Designing an antibody Fv against a bacterial antitoxin

A lone histidine marks the binding site on this bacterial antitoxin. It sits in a helical stretch, alongside an N-terminal strand and a mix of acidic and basic side chains. All structures and binding effects described here are computed estimates, and none has been checked by experiment.

Target sequence: MREVQASDAKTHLPQLLDDVERGETIVITRHGRAIARLVPEADRRQEEIDAAIEAIKALRTRTGKIAADDLLATRHEGHKY

Starting Fv: VH: EVQLVQSGAEVKKPGSSVKVSCKASGGTFRKYYYSWVRQAPGQGLEWMGGIDLKYDTINYAQKFQGRVTITADESTSTAYMELSSLRSEDTAVYYCARAESLLEGADSWGQGTLVTVSS VL: NFMLTQPHSVSESPGKTVTISCTRSSGSISSSDIYWYQQRPGSAPTTVIYRNDKRPSGVPDRFSGSIDSSSNSASLTISGLKTEDEADYYCQSFDYSSSVHVFGGGTKLTVL

Modelled complex:
Amino acid sequence: MREVQASDAKTHLPQLLDDVERGETIVITRHGRAIARLVPEADRRQEEIDAAIEAIKALRTRTGKIAADDLLATRHEGHKY
Amino acid sequence: EVQLVQSGAEVKKPGSSVKVSCKASGGTFRKYYYSWVRQAPGQGLEWMGGIDLKYDTINYAQKFQGRVTITADESTSTAYMELSSLRSEDTAVYYCARAESLLEGADSWGQGTLVTVSS
Amino acid sequence: NFMLTQPHSVSESPGKTVTISCTRSSGSISSSDIYWYQQRPGSAPTTVIYRNDKRPSGVPDRFSGSIDSSSNSASLTISGLKTEDEADYYCQSFDYSSSVHVFGGGTKLTVL
Repeated sequence: MREVQASDAKTHLPQLLDDVERGETIVITRHGRAIARLVPEADRRQEEIDAAIEAIKALRTRTGKIAADDLLATRHEGHKY
Repeated sequence: EVQLVQSGAEVKKPGSSVKVSCKASGGTFRKYYYSWVRQAPGQGLEWMGGIDLKYDTINYAQKFQGRVTITADESTSTAYMELSSLRSEDTAVYYCARAESLLEGADSWGQGTLVTVSS
Repeated sequence: NFMLTQPHSVSESPGKTVTISCTRSSGSISSSDIYWYQQRPGSAPTTVIYRNDKRPSGVPDRFSGSIDSSSNSASLTISGLKTEDEADYYCQSFDYSSSVHVFGGGTKLTVL
């Protein structure tokens, strides 16, 4: 993953944005310290989608466990969509 | 598939100029960076300069500034490198190369063009 | 502004593993991607590693690239060496300060 100084990123921003559109992630630095990232918009949205899916899975697991505990004998009938 | 086909070998006298061509196929010519790299006999690769056709900018290595001119003709999908005031030290194989941008290295190389400078 | 330093030559036996280093003299190795090229005698270079550690289609997976920020260097590693791997190898990186590319001096790999 490239680490580009902010001044260099300013000079070459069009080329860096083209690289990001092709799937690259670029770290922007000042005085050697990472301060920002340029990320593909599709990857950001996919990460948000993946996080939402994992949150829904965790909720389903918890909801199913609670329902199974409440029902006593029909525990395998867990929550379904 | 990308192909870069260069013009044939040349023999030149000291003080003259040479212009090498590099015809590209297998892509949109205007989307890419085309660079020139030379290799003297028994020596390593030496970057000379390149042209960004997407953003219409040209970069030269300091060593060649003032002697090298890089151009392109979109209608023929051909990049050119002209080296002037030739000396015997300019005897080398000259390669063209394609890259996604100025910031990247080559994804394709031409076959090379031998330029011999002798009296 | 910076130089890329490679060993002049390396050698190793068939079937073994070799590593070719590429050390950047100033500024961070991480500021630009590293490319590796193979050049067999009498032939044009070909790209064997792009963007530090990626292989173009057709390049065997025994070729790998890596970056080491602590030594400010890149490495090309070739495992399972074959006699056909005998070639010159060059690294390349972009210099932001002057907007030019820099090649390493090249490494001659001999497979004994």

Binder residues carry H: for the heavy chain or L: for the light, numbered sequentially along each chain. Target residues have no prefix. Each mutant is built on and compared with the template, the best design so far.

In the starting model, H:K54 and H:Y55 of CDR-H2 meet D18. In CDR-H3, H:E100 pairs with R22, H:E104 pairs with R2, and H:L103 rests against H12, Q15 and L16. CDR-L1 reaches R2 and E3, L:R51 of CDR-L2 pairs with E24, and CDR-L3 gathers around H12.

H:L103Q + L:N52W + L:F94Y is predicted to destabilize the complex. In the template, H:L103 and L:F94 both lie against H12, while L:N52 has no consistent partner. The mutant cannot be placed reliably on the target, so its contacts are unknown. Making the leucine polar may cost nonpolar packing, but the three effects cannot be separated.

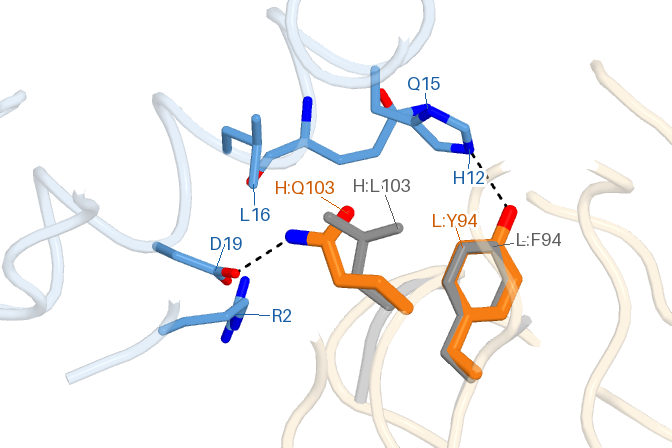
H:L103Q and L:F94Y with H12, Q15 and L16; old side chains are gray, new ones orange and target residues blue. Dashes in these pictures mark polar contacts in a single prediction; the description keeps to bonds found in a majority of the models.

L:S30L + L:D33Y gives a predicted gain and becomes the template. L:L30 keeps the serine's backbone hydrogen bond and packing with E3. L:D33 forms a salt bridge with R2 but sits near the like-charged E24, whereas the tyrosine lies against both and hydrogen-bonds to E24. Elsewhere, the H:E104 bridge to R2 and the packing of L:R51 against E24 disappear. Relief of repulsion may help, though neither mutation can take the credit alone.

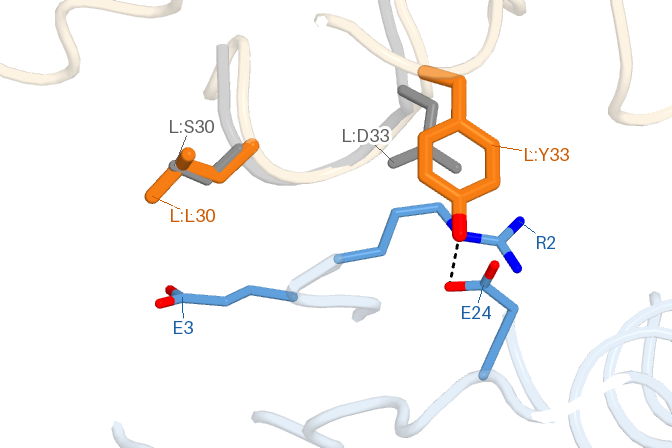
L:S30L and L:D33Y beside R2, E3 and E24.

L:S32R + L:Y33E + L:Y96W brings a large predicted loss. No dependable binding arrangement emerges, leaving only the old contacts as a guide. Arginine replaces a serine that grazes R2, and glutamate replaces the tyrosine bonded to E24, so both could meet like charges. Tryptophan may also crowd the place L:Y96 occupies against V4, D8 and H12.

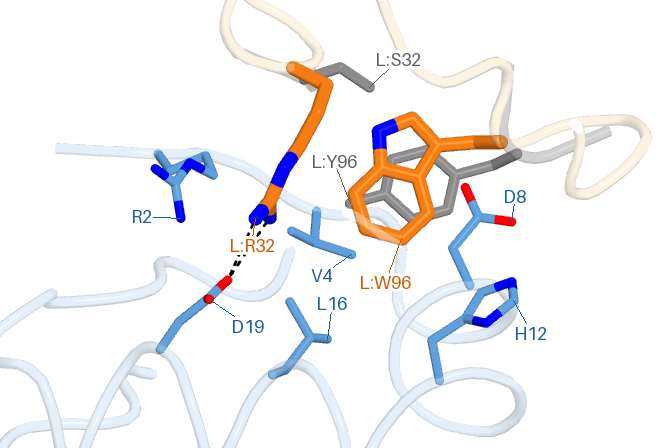
L:Y96W and L:S32R with R2, V4, D8 and H12.

H:S101N is predicted to stabilize the complex and is carried forward. Like the serine, this CDR-H3 asparagine lies against Q15, but it adds a hydrogen bond to D19. The longer, neutral amide probably helps by reaching the carboxylate.

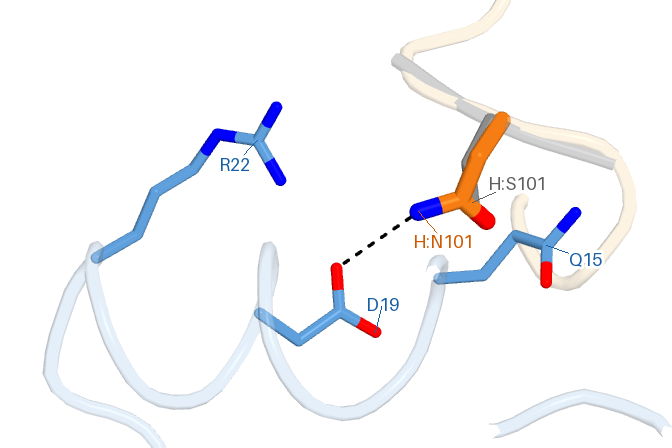
H:S101N near Q15, D19 and R22.

L:L30F + L:S32G + L:S99Y is predicted to destabilize the complex strongly. In the template, L:L30 holds E3, while L:S32 and L:S99 only brush R2 and H12, respectively. The mutant's position on the target is uncertain. Bulky rings might not fit, or glycine might loosen CDR-L1, but both ideas are conjecture.

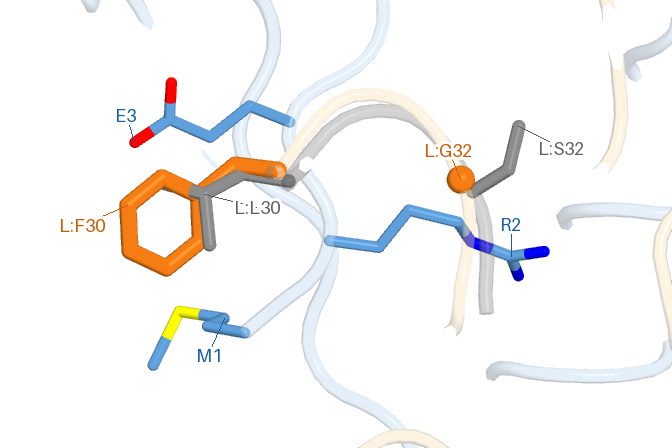
L:L30F and L:S32G beside M1, R2 and E3.

H:N101S + L:Y33D, which restores two starting residues, yields a predicted loss. The serine stays against Q15 but gives up the D19 hydrogen bond. The aspartate trades a hydrogen bond with E24 for a nearby like charge. Both it and H:E104 regain salt bridges with R2, which apparently do not compensate.

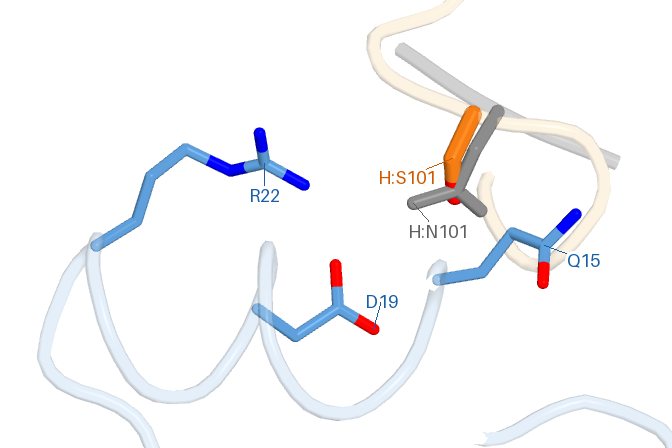
H:N101S with Q15, D19 and R22.

L:S99T leaves predicted stability about the same, and the template keeps its serine. Either side chain makes only glancing contact with H12, so the added methyl group in CDR-L3 seems to find little to do.

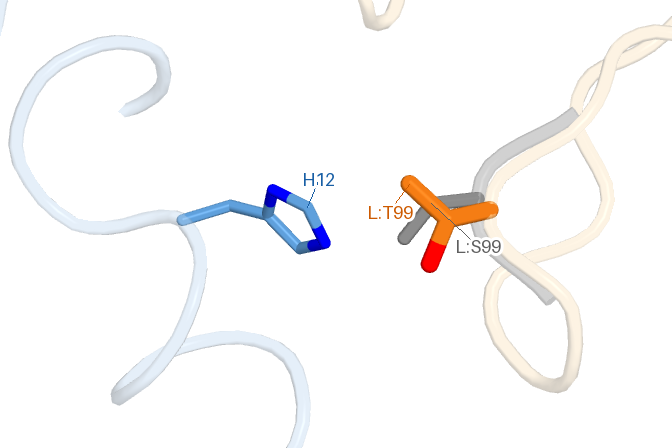
L:S99T next to H12.

For H:D52N + H:L103D, the predicted loss is large. H:52 skims Q15 before and after. At H:103, aspartate keeps Q15 and forms a bridge to R2, but abandons H12 and L16 and brings negative charge close to D19. The surroundings shift too: H:N101 bonds to D18 instead of D19, H:E104 pairs with R22, and light-chain packing against E3 and V4 is lost. Replacing the leucine is the likelier cause, although it is not tested alone.

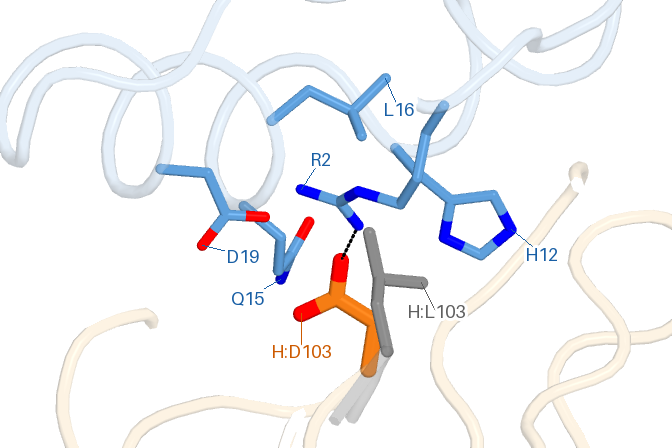
H:L103D among R2, H12, Q15, L16 and D19.

H:L103G + L:Y33D is predicted to destabilize the complex severely. Glycine retains none of the leucine's contacts with H12, Q15 and L16, and L:Y96 parts from V4. L:D33 again pairs with R2 at the price of sitting near E24. With no new charge at H:103, the result suggests that the missing packing is itself costly.

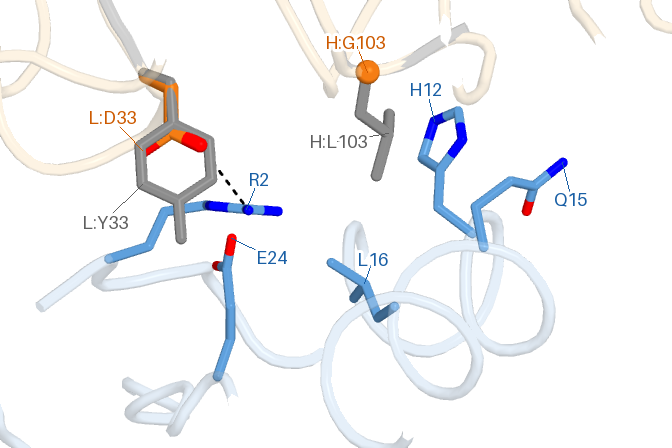
H:L103G and L:Y33D with R2, H12, Q15, L16 and E24.

H:E100L + H:E104S + L:S98N produces a predicted gain, and all three mutations enter the template. H:L100 still lies along R22, without the glutamate's salt bridge. H:S104 makes no lasting contact but removes a negative charge from beside D19, and L:R51 is no longer close to the like-charged R22. L:98 has no regular partner in either form. Less repulsion is a plausible explanation, though the individual contributions are unresolved.

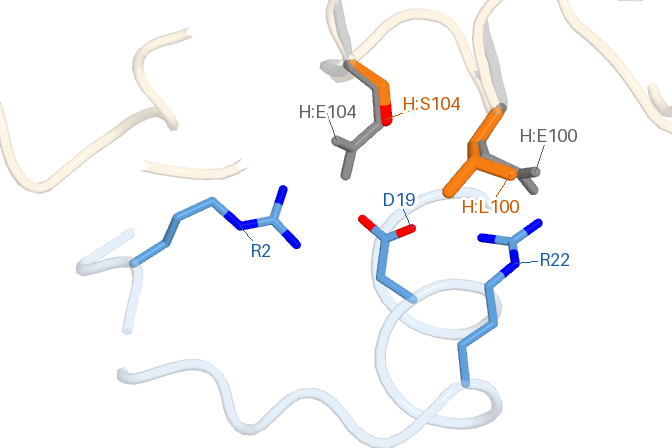
H:E100L and H:E104S near R2, D19 and R22.

L:L30R + L:Y96T + L:S99M results in a large predicted loss. The arginine adds a salt bridge to E3, and the methionine settles against H12 more fully than serine does. The threonine touches and hydrogen-bonds to D8 and makes a backbone hydrogen bond with H12, but lacks the ring's packing against V4 and H12. That missing cover may outweigh the additions, although the contacts alone do not explain so steep a drop.

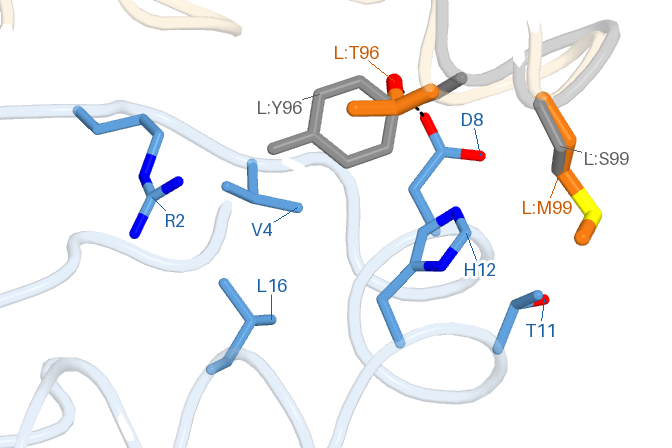
L:Y96T and L:S99M with V4, D8 and H12.

H:L103S + L:Y33D is predicted to destabilize the complex. Serine leaves the leucine's patch on H12, Q15 and L16 and only grazes R2 and D19, while L:D33 exchanges the E24 hydrogen bond for an R2 salt bridge. L:Y96 picks up L16 and hydrogen bonds with R2 and H12, perhaps partly making up for the leucine.

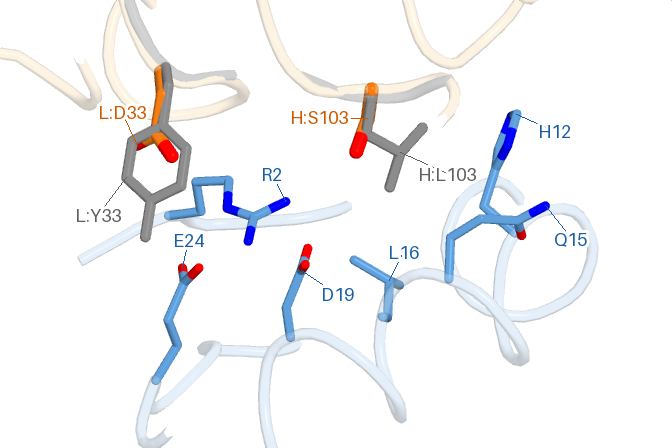
H:L103S and L:Y33D amid R2, H12, Q15, L16 and E24.

H:L102N + L:Y33R carries a large predicted loss. H:102 goes from brushing H12 to lying against Q15. L:R33 forms salt bridges with D19 and E24 but presses its positive charge against R2. That repulsion could be responsible, as could a change in the shape of CDR-H3. New hydrogen bonds from H:Y55 and L:Y96 do not rescue the mutant.

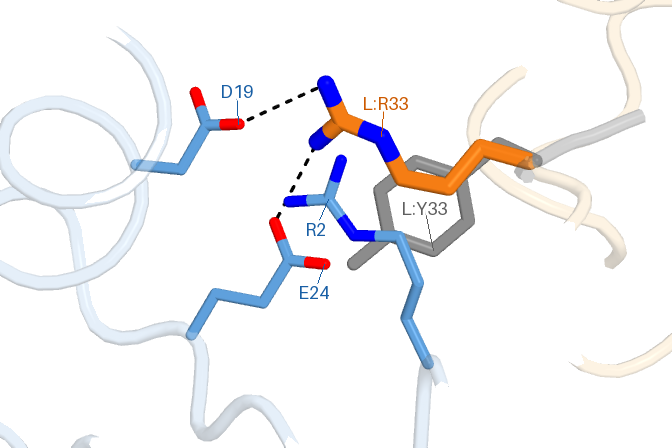
L:Y33R with R2, D19 and E24.

H:L100F + H:N101I + L:Y96S is predicted to destabilize the complex greatly. Both heavy-chain replacements keep their packing partners and also reach D18, but isoleucine cannot supply the side-chain hydrogen bond to D19. L:S96 behaves like the earlier threonine, bonding with D8 and H12 while losing the packing against V4 and H12. Removal of the amide and of the ring may both contribute.

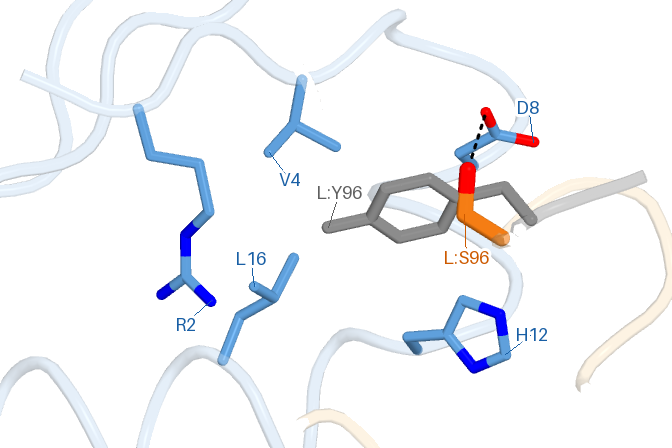
L:Y96S near V4, D8 and H12.

L:Y33D alone is predicted to be roughly neutral, so the tyrosine stays. Aspartate still lies against R2 and adds a salt bridge, which appears to balance the lost E24 contacts and the nearby like charge. This points to H:L103S as the cause of the loss when the two are combined on this template. It also cautions against crediting tyrosine for the early CDR-L1 gain, although the background has since changed.

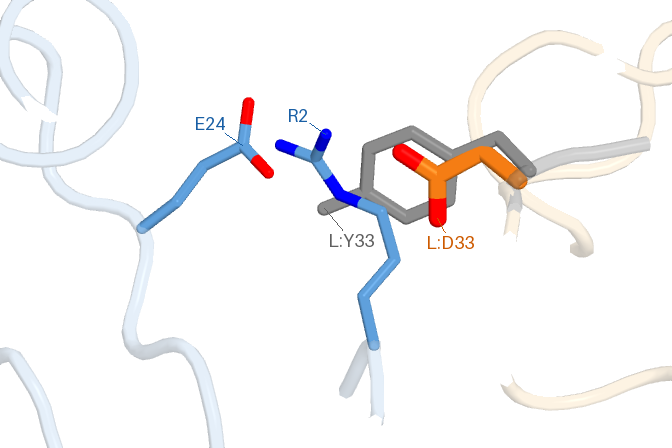
L:Y33D beside R2 and E24.

With L:Y96H, predicted stability is essentially unchanged, and the template stands. Histidine loses V4 but remains against D8 and H12, adding a hydrogen bond to the latter. A smaller ring seems sufficient, suggesting that covering H12 matters more than reaching V4.

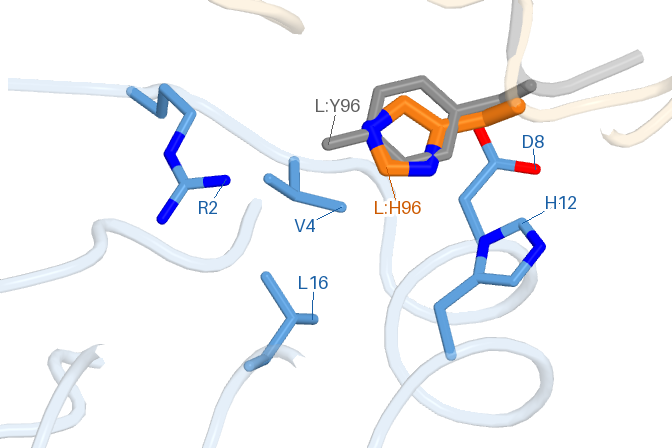
L:Y96H with V4, D8 and H12.

The best design overall is H:E100L + H:S101N + H:E104S + L:S30L + L:D33Y + L:S98N. It shows a large predicted gain over the start, and its interface is modeled with confidence.

Final Fv: VH: EVQLVQSGAEVKKPGSSVKVSCKASGGTFRKYYYSWVRQAPGQGLEWMGGIDLKYDTINYAQKFQGRVTITADESTSTAYMELSSLRSEDTAVYYCARALNLLSGADSWGQGTLVTVSS VL: NFMLTQPHSVSESPGKTVTISCTRSSGSILSSYIYWYQQRPGSAPTTVIYRNDKRPSGVPDRFSGSIDSSSNSASLTISGLKTEDEADYYCQSFDYSNSVHVFGGGTKLTVL

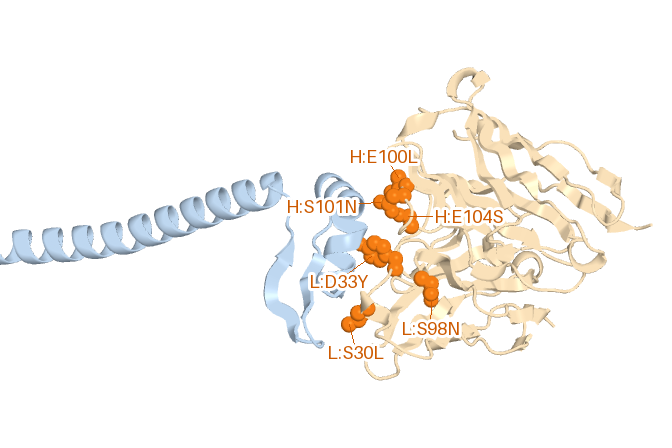
The whole final complex, with the target pale blue, the binder pale orange and side chains that differ from the start as orange spheres.

The predictions favor a binder that covers H12, Q15 and L16 with a nonpolar side chain such as leucine at H:103, supported by L:F94 and a tyrosine or histidine ring at L:96. Asparagine at H:101, bonded to D19, is the one gain traced to a single mutation. Around this center, the favored design holds E3 through the backbone of L:L30 and has uncharged residues at H:100 and H:104. It also keeps H:K54 and H:Y55 on D18 and L:R51 on E24, although these positions are never varied.

Position L:33 faces both R2 and E24 and accepts tyrosine or aspartate, whereas mutants containing glutamate or arginine there fare poorly. On evidence from combined mutations, the predictions also disfavor small or polar residues at H:103 and serine or threonine at L:96. Because opposite charges lie close together on this target, a new salt bridge often comes with a repulsion, and in these models it is a poor trade for the packing around H12.